User: The target is an ArsR/SmtB family metalloregulator from Actinomycetota: MSTSSTALADEGEVGHTTDADPDIAEATVRLFGDPLRAKIVRLLADEQMCTCHLVEETGARQSTISHHLRILRESGFVAAEPHGRYTYYRLRPEALNTLIAAIAGMAVQAQRAQTLRRPCT

The starting binder is a nanobody: EVQLLESGGGEVQPGGSLRLSCAASGFTFSSANMSWYRQAPGKQREWVSTILFNGFTSYAESVKGRFTISRDNAKNTLYLQMSSLRAEDTAVYYCARQSLSVSSGLLVFGVDVWGQGTLVTVKP

Predicted structure:
Amino acid sequence: MSTSSTALADEGEVGHTTDADPDIAEATVRLFGDPLRAKIVRLLADEQMCTCHLVEETGARQSTISHHLRILRESGFVAAEPHGRYTYYRLRPEALNTLIAAIAGMAVQAQRAQTLRRPCT
Amino acid sequence: EVQLLESGGGEVQPGGSLRLSCAASGFTFSSANMSWYRQAPGKQREWVSTILFNGFTSYAESVKGRFTISRDNAKNTLYLQMSSLRAEDTAVYYCARQSLSVSSGLLVFGVDVWGQGTLVTVKP
Repeated sequence: MSTSSTALADEGEVGHTTDADPDIAEATVRLFGDPLRAKIVRLLADEQMCTCHLVEETGARQSTISHHLRILRESGFVAAEPHGRYTYYRLRPEALNTLIAAIAGMAVQAQRAQTLRRPCT
Repeated sequence: EVQLLESGGGEVQPGGSLRLSCAASGFTFSSANMSWYRQAPGKQREWVSTILFNGFTSYAESVKGRFTISRDNAKNTLYLQMSSLRAEDTAVYYCARQSLSVSSGLLVFGVDVWGQGTLVTVKP
């Protein structure tokens, strides 16, 4: 894991971390593991919402919702789009699909590793 | 140096078809997640379609059933087959390499390489 200096495999072509940083799994848990942030993501998966909709659906304070939306926007998983006087937020399917690819890359590594065992002394 | 070079744009009648190509160089294409974006005049750039390294595809709702993304890893080339074209499809189309990384502990999705773009015009 830590020996991959590129986003690609150590042997160049078949990449563990083919297009991903080796810390992707840990960062995924940090991004989606917060219970309120996870609920916001689930709500946005169903429809685009403004901050007031999210306050209503979650019961959280507006400042708390805005904080989580900033984290999600900075990660590139949520886009903010103006619509009239309101800002609507939407979950970006292309970002989620890329996360699926990172996890799939790790599954390929694990399949390859099924017959690899470091000896113990 | 990483490069993406689009081609195949042009003028087409409504209902017509066009195939875009994107030649990739400077990276391991077969391991990359690739996408097409487009930008209509006066509009923000929008996602059109993605093809993952393992062949999985996804599409924006506005193009489902009309556009097909594909890749040829032997030729390091990404394609977009467009059919049933409409005036609203008029845009500059960009080839993109998508990335997922960690920056200061934060998971970050983005596009780390853009092509120059190729213009598609659907005449009225």

Where do they meet?

Expert: On a mostly helical surface. The nanobody's CDR3 covers a hydrophobic patch around target Ile24, Phe77 and Leu99, while CDR2 lies by target Asn97 and Ala101. Nanobody numbering is sequential. All structures here are computed, and binding effects are predicted from them rather than measured. Each mutant is compared with the template, the best design so far.

User: Binder Ser58 hydrogen-bonds to target Asn97, and binder Leu100 rests on target Ile24, Phe77, Thr98 and Leu99. Do serine 58 to threonine and leucine 100 to isoleucine make the binder stickier?

Expert: No, it is predicted to be less sticky, so the template stays. The mutant cannot be placed reliably. Both new side chains branch next to the backbone, which may spoil the fit, but either could be responsible.

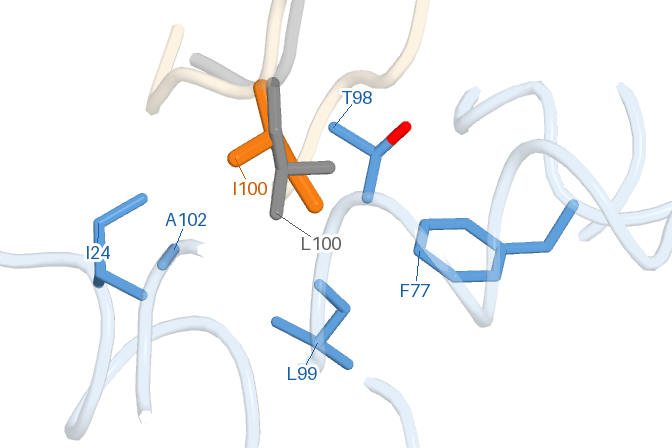
Leucine 100 to isoleucine, with the old side chain gray, the new one orange, and target residues including Ile24, Phe77 and Leu99 blue. These views use one predicted model apiece and draw its polar contacts as dashes; the discussion ignores those that don't recur across predictions.

User: Binder Phe53 touches target Ala101 and Ala104. Binder Phe109 contacts target Phe77, Arg92, Glu94, Ala95 and Thr98, and shares a backbone hydrogen bond with Ser75. Is binding better or worse after phenylalanine 53 to tyrosine and phenylalanine 109 to tyrosine?

Expert: Better, by prediction, and this becomes the template. Tyr109 keeps the same contacts. Tyr53 leaves target Ala104 but hydrogen-bonds to the backbone of target Gly105. That bond may explain the gain, though neither substitution is tested alone.

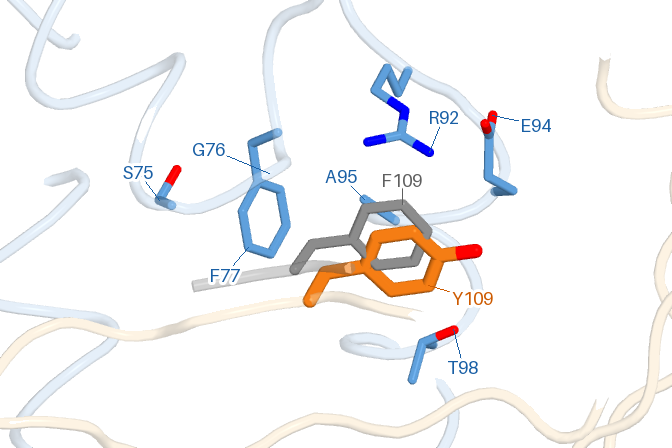
Phenylalanine 109 to tyrosine, with target Ser75, Phe77, Arg92 and Glu94.

User: Binder Leu52 touches target Asn97 and Ala101, next to Tyr53 and its hydrogen bond. How should leucine 52 to threonine and tyrosine 53 to leucine affect complex formation?

Expert: It is predicted to be strongly disfavoured. Thr52 retains only target Ala101, Leu53 finds no lasting partner, and the binder moves, taking its Leu106 off target Glu74 and Ser75. These CDR2 positions may help hold CDR3 in place.

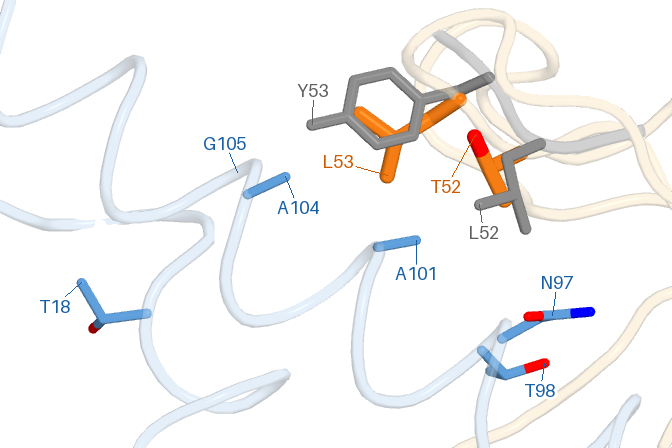
Leucine 52 to threonine and tyrosine 53 to leucine, with target Asn97, Ala101 and Gly105.

User: Binder Gly26 has no regular contact, Phe56 grazes target Asn97, and Leu100 occupies the hydrophobic patch. Do glycine 26 to histidine, phenylalanine 56 to glutamine and leucine 100 to valine render the binder less effective?

Expert: Yes, far less effective in the prediction, with no dependable bound arrangement. Valine may be too short for the patch, but the other substitutions could contribute.

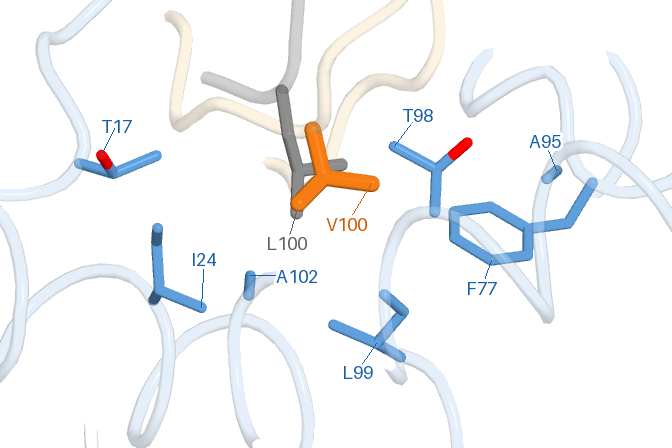
Leucine 100 to valine, with target Ile24, Phe77 and Leu99.

User: Binder Tyr53 bonds to target Gly105, Val102 touches target Asp23, Ile24 and Ala27, and Leu106 touches target Glu74 and Ser75. Do tyrosine 53 to phenylalanine, valine 102 to methionine and leucine 106 to histidine make it stickier?

Expert: No, it is expected to be much less sticky, and its placement is uncertain. Phenylalanine lacks tyrosine's hydrogen-bonding hydroxyl, and the two CDR3 substitutions may fit poorly, but their effects cannot be separated.

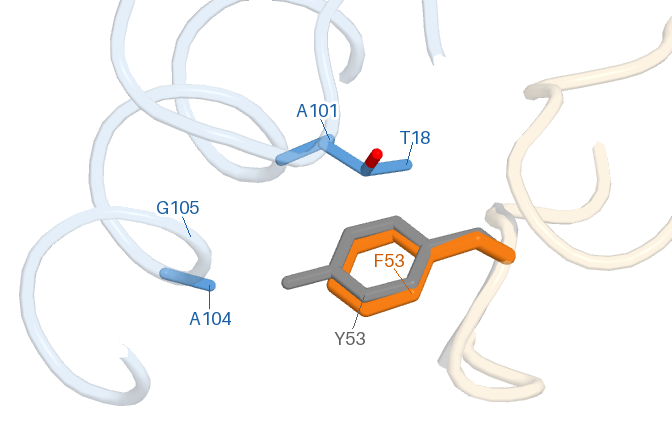
Tyrosine 53 to phenylalanine, laid onto the template's pose, with target Ala101, Ala104 and Gly105.

User: Binder Gln98 hydrogen-bonds to target Thr98, and binder Leu107 nestles among target Ile24, Ala27, Thr28, Leu31, Phe77 and Leu99. Would binding be better or worse after glutamine 98 to histidine and leucine 107 to threonine?

Expert: Far worse, the prediction suggests. No trustworthy structure emerges, but a small, polar threonine probably covers that greasy surface poorly. The histidine's share is unknown.

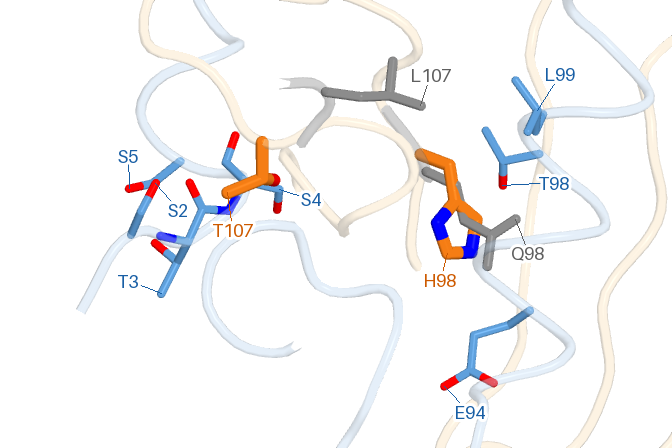
Leucine 107 to threonine and glutamine 98 to histidine, laid onto the template's pose, with target Glu94, Thr98 and Leu99.

User: Binder Thr28 has no stable contact in this template, while Leu100 sits in the patch. Predict the effect of threonine 28 to glutamate and leucine 100 to methionine on complex formation.

Expert: It is predicted to be disfavoured. Glu28 stays unengaged and Met100 reaches the same partners as leucine, so the contacts do not explain the loss. Methionine's greater flexibility is one possible cost.

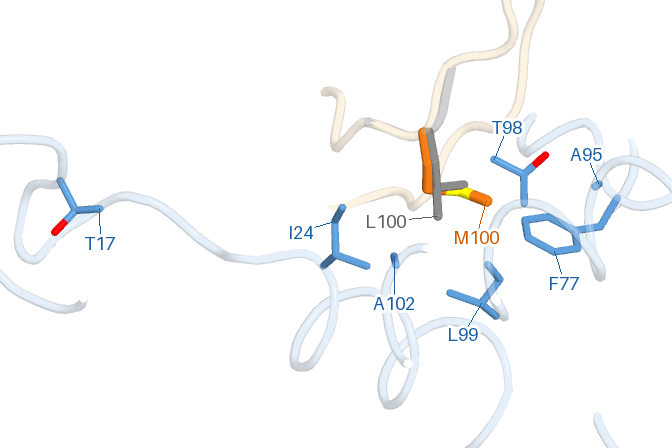
Leucine 100 to methionine, with target Ile24, Phe77, Thr98 and Leu99.

User: The backbone of binder Gly105 hydrogen-bonds to target Arg30. Does glycine 105 to aspartate render the binder less effective?

Expert: No, it is predicted to be about equally effective, and the template keeps glycine. Aspartate preserves the bond, leans against Arg30 and forms a salt bridge with it. The cost of stripping water from the charges may cancel their attraction.

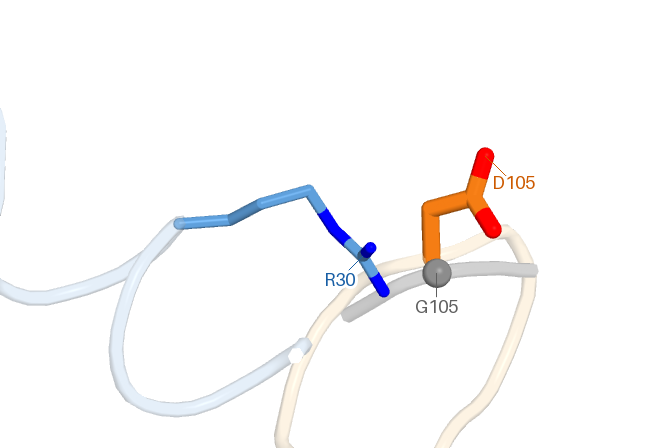
Glycine 105 to aspartate, with target Arg30.

User: Binder Gln98 still has its hydrogen bond to target Thr98. Does glutamine 98 to proline make the binder stickier?

Expert: Yes, stickier as modelled, and proline joins the template. The binder shifts and Pro98 only brushes Thr98, so that hydrogen bond appears dispensable. Contacts do not account for the gain; proline may restrain CDR3 in a useful shape.

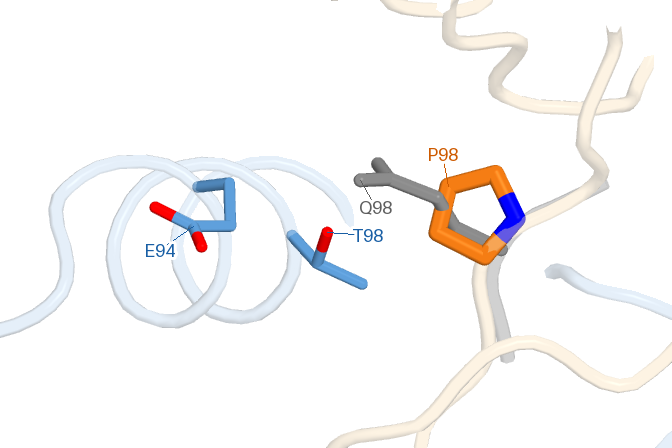
Glutamine 98 to proline, with target Glu94 and Thr98.

User: Binder Leu107 lies against target Ile24, Ala27, Thr28, Leu31 and Phe77, and binder Tyr109 against target Phe77, Arg92 and their neighbours. Better or worse after leucine 107 to threonine and tyrosine 109 to tryptophan?

Expert: Predicted binding is far worse. Thr107 hydrogen-bonds to target Asp23, Glu26 and Arg30, and Trp109 to target Thr98. But the binder moves: position 107 leaves most of its hydrophobic partners, and Val102 loses its packing. The added polar bonds probably cannot repay that loss, though tryptophan's bulk may also matter.

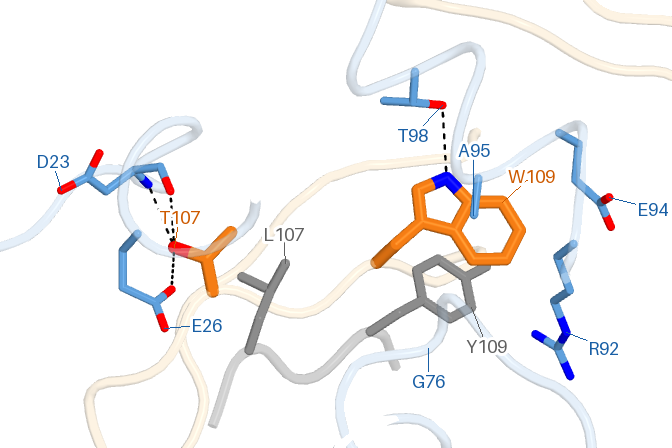
Tyrosine 109 to tryptophan and leucine 107 to threonine, with target Asp23, Glu26, Arg92 and Thr98.

User: Binder Ser31 skims target Gly15, Thr17 and Thr18, and Tyr109 lies by target Phe77 and Arg92. What do serine 31 to glutamine and tyrosine 109 to lysine do to complex formation?

Expert: It is predicted to be strongly disfavoured, with no clear docking position. Lysine's positive charge may be unwelcome beside target Arg92, although it is not tested alone.

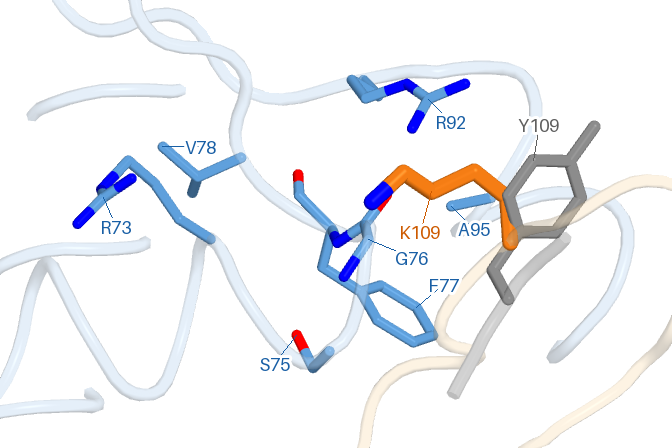
Tyrosine 109 to lysine, laid onto the template's pose, with target Ser75, Phe77 and Arg92.

User: Binder Leu106 touches target Glu74 and Ser75. Does leucine 106 to arginine render the binder less effective?

Expert: Yes, less effective by prediction. Arginine forms a salt bridge with target Glu74, but also approaches target Arg70, and the binder shifts. Repulsion from that like charge may outweigh the new pairing.

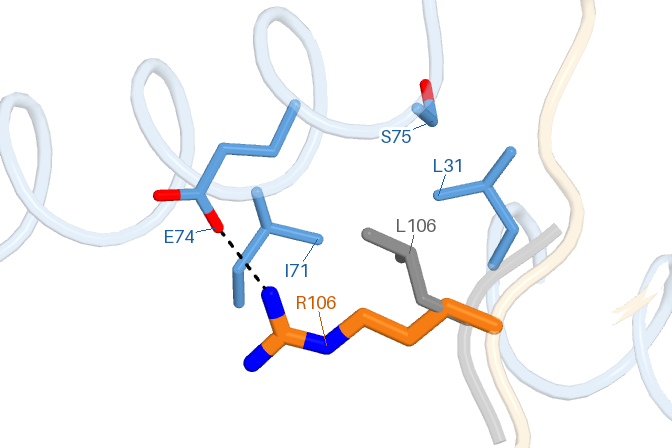
Leucine 106 to arginine, with target Leu31, Ile71, Glu74 and Ser75.

User: Binder Leu52 now rests on target Ala101, and Leu100 remains in the patch. Do leucine 52 to valine and leucine 100 to isoleucine make it stickier?

Expert: No, it is computed to be much less sticky. Ile100 keeps the same partners and Val52 meets target Asn97 instead. As the binder repositions, its Tyr53 loses hydrogen bonds to the target backbone at Ala101 and Gly105, and its Leu106 leaves target Glu74. Small changes in shape seem to travel across the interface.

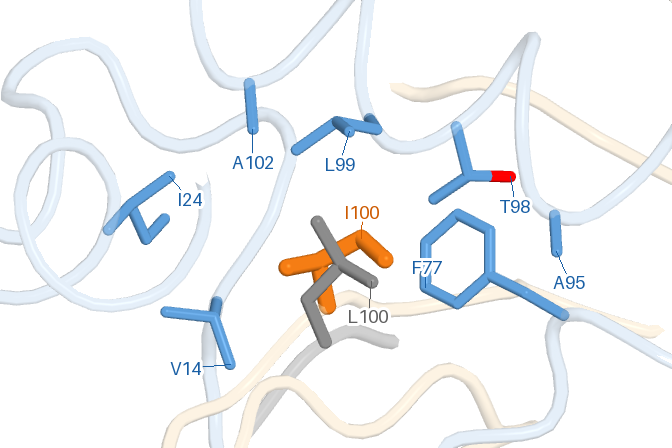
Leucine 100 to isoleucine, with target Ile24, Phe77, Thr98 and Leu99.

User: Binder Tyr109 contacts target Phe77, Arg92, Glu94, Ala95 and Thr98, with its backbone bonded to Ser75. Would binding be better or worse after tyrosine 109 to serine?

Expert: Neither, it is expected to be similar, and tyrosine stays. In a shifted arrangement, serine keeps the backbone bond, touches target Phe77 and Ala95, and hydrogen-bonds to target Thr98. The ring appears replaceable, perhaps because the new bond offsets lost packing.

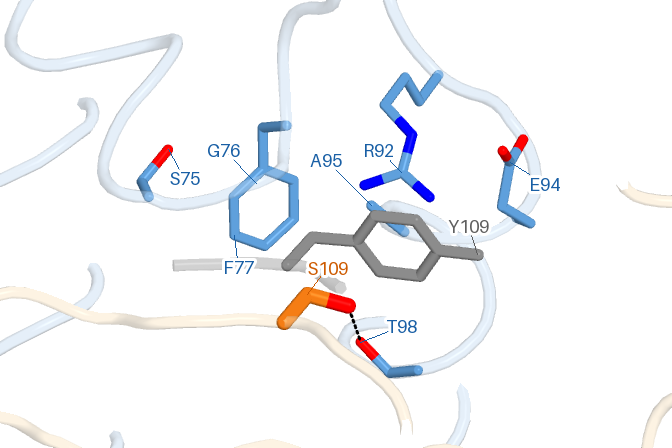
Tyrosine 109 to serine, with target Ser75, Phe77, Ala95 and Thr98.

User: Binder Leu107 and Tyr109 both touch target Phe77, with Leu107 also reaching target Ile24 and Leu31. Predict complex formation after leucine 107 to aspartate and tyrosine 109 to tryptophan.

Expert: It is predicted to be strongly disfavoured, and the binder's position is unresolved. Burying a carboxylate among hydrophobic residues is probably costly, though tryptophan may share the blame.

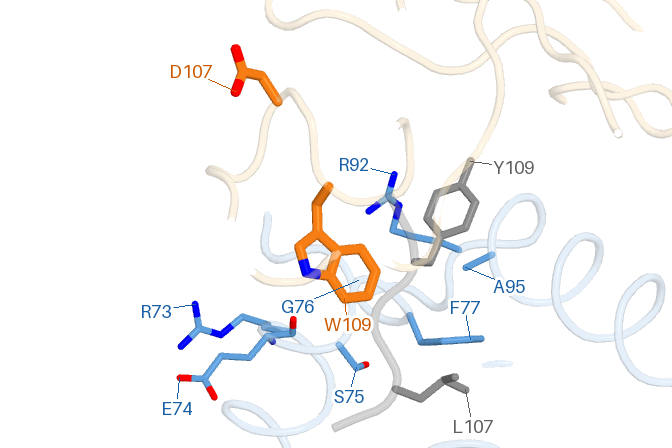
Tyrosine 109 to tryptophan and leucine 107 to aspartate, laid onto the template's pose, with target Ser75, Phe77 and Arg92.

User: Binder Leu100 contacts target Ile24, Phe77, Thr98 and Leu99. Does leucine 100 to threonine alone render the binder less effective?

Expert: Yes, far less effective as modelled. Threonine loses Phe77 and only grazes the others, while the binder moves and its Leu106 leaves target Glu74 and Ser75. This isolates position 100, which seems to need leucine's reach, shape and nonpolar surface.

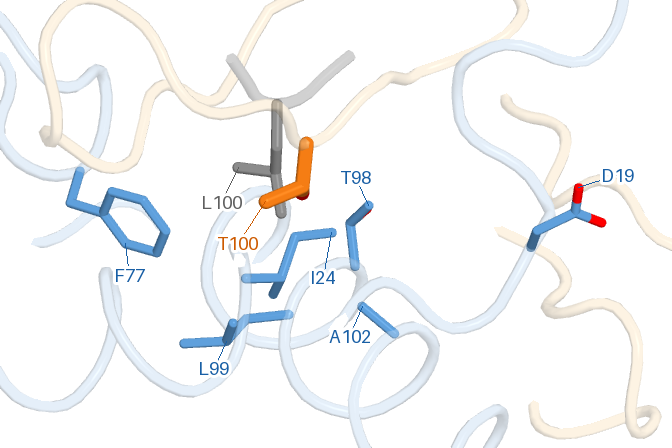
Leucine 100 to threonine, with target Ile24, Phe77, Thr98 and Leu99.

User: Binder Ser30 has no lasting contact, Ser31 skims target Gly15, Thr17 and Thr18, and Thr50 just reaches target Glu94. Do serine 30 to valine, serine 31 to arginine and threonine 50 to histidine make it stickier?

Expert: Yes, it is predicted to be stickier, and all three enter the template. Val30 stays unengaged, Arg31 brushes target Gly12 and Thr18, and His50 settles against target Glu94 and Asn97.

The binder also shifts. Its Phe56 meets target Asn97, Leu106 meets target Arg30, and Leu107 gains a backbone hydrogen bond with target Ala27. In exchange, Leu52 leaves target Ala101, Ser58 loses its bond to target Asn97, and Leu100 leaves target Phe77. Histidine may fill space that threonine cannot, but the credit belongs to the set.

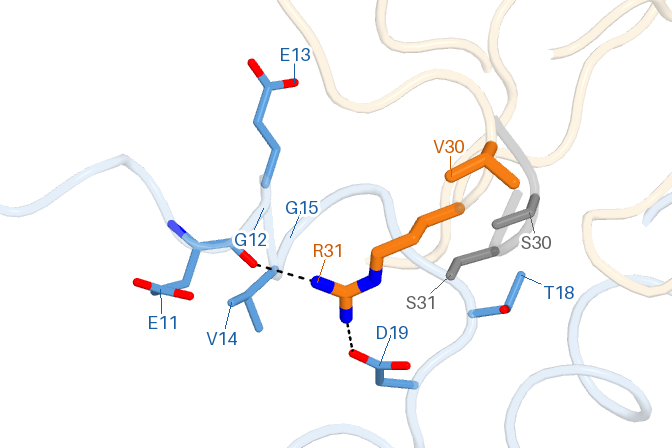
Serine 31 to arginine and serine 30 to valine, with target Gly12, Gly15 and Thr18.

User: Binder Gly105 now lightly touches target Ala27 and Arg30, and binder Leu106 rests on that arginine. Better or worse after glycine 105 to isoleucine and leucine 106 to valine?

Expert: Far worse, according to the prediction. Ile105 contacts target Arg30, but Val106 only skims target Ala27 and Leu31. The binder moves, its Leu52 regaining target Ala101 while its Leu107 loses the backbone bond to target Ala27. Adjacent residues branching so near the backbone may distort the loop.

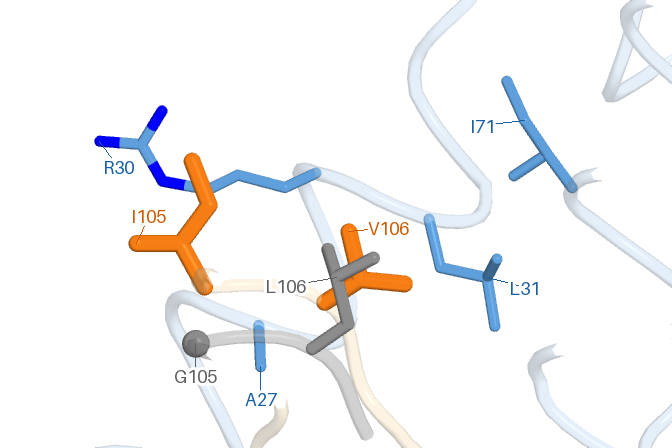
Leucine 106 to valine and glycine 105 to isoleucine, with target Ala27, Arg30 and Leu31.

User: Which design is best overall?

Expert: The current template: EVQLLESGGGEVQPGGSLRLSCAASGFTFVRANMSWYRQAPGKQREWVSHILYNGFTSYAESVKGRFTISRDNAKNTLYLQMSSLRAEDTAVYYCARPSLSVSSGLLVYGVDVWGQGTLVTVKP

It carries Val30, Arg31, His50, Tyr53, Pro98 and Tyr109. It is predicted to bind far better than the starting nanobody, with a confidently modelled interface.

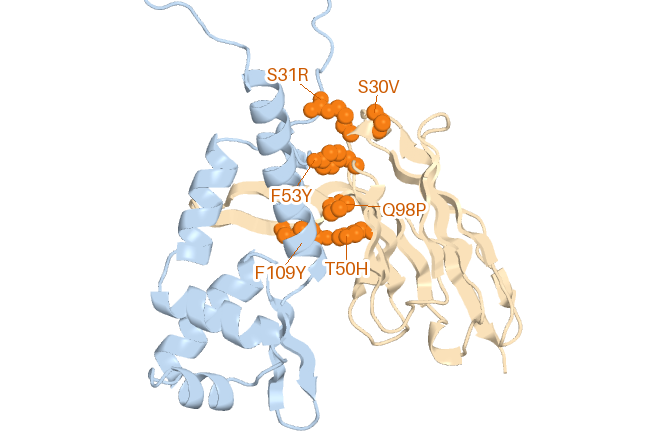
The whole final complex, with the target pale blue, the binder pale orange and side chains that differ from the start as orange spheres.

User: What does this target want from a binder?

Expert: The predictions favour leucines at binder positions 100 and 107 on the hydrophobic patch, supported by Val102. The evidence is cleanest at 100, since 107 only changes alongside other positions. Position 109 bonds through its backbone to target Ser75 and accepts tyrosine or serine. Proline is preferred to glutamine at 98, and leucine to arginine at 106.

In CDR2, the favoured combination places His50, Leu52 and Phe56 around target Asn97, with Tyr53 hydrogen-bonding to the target backbone.

The predictions argue against short, polar or charged replacements for the central leucines, and against even close relatives of leucine at 100. They also discourage adding hydrogen bonds or salt bridges at the price of hydrophobic packing or beside a like charge.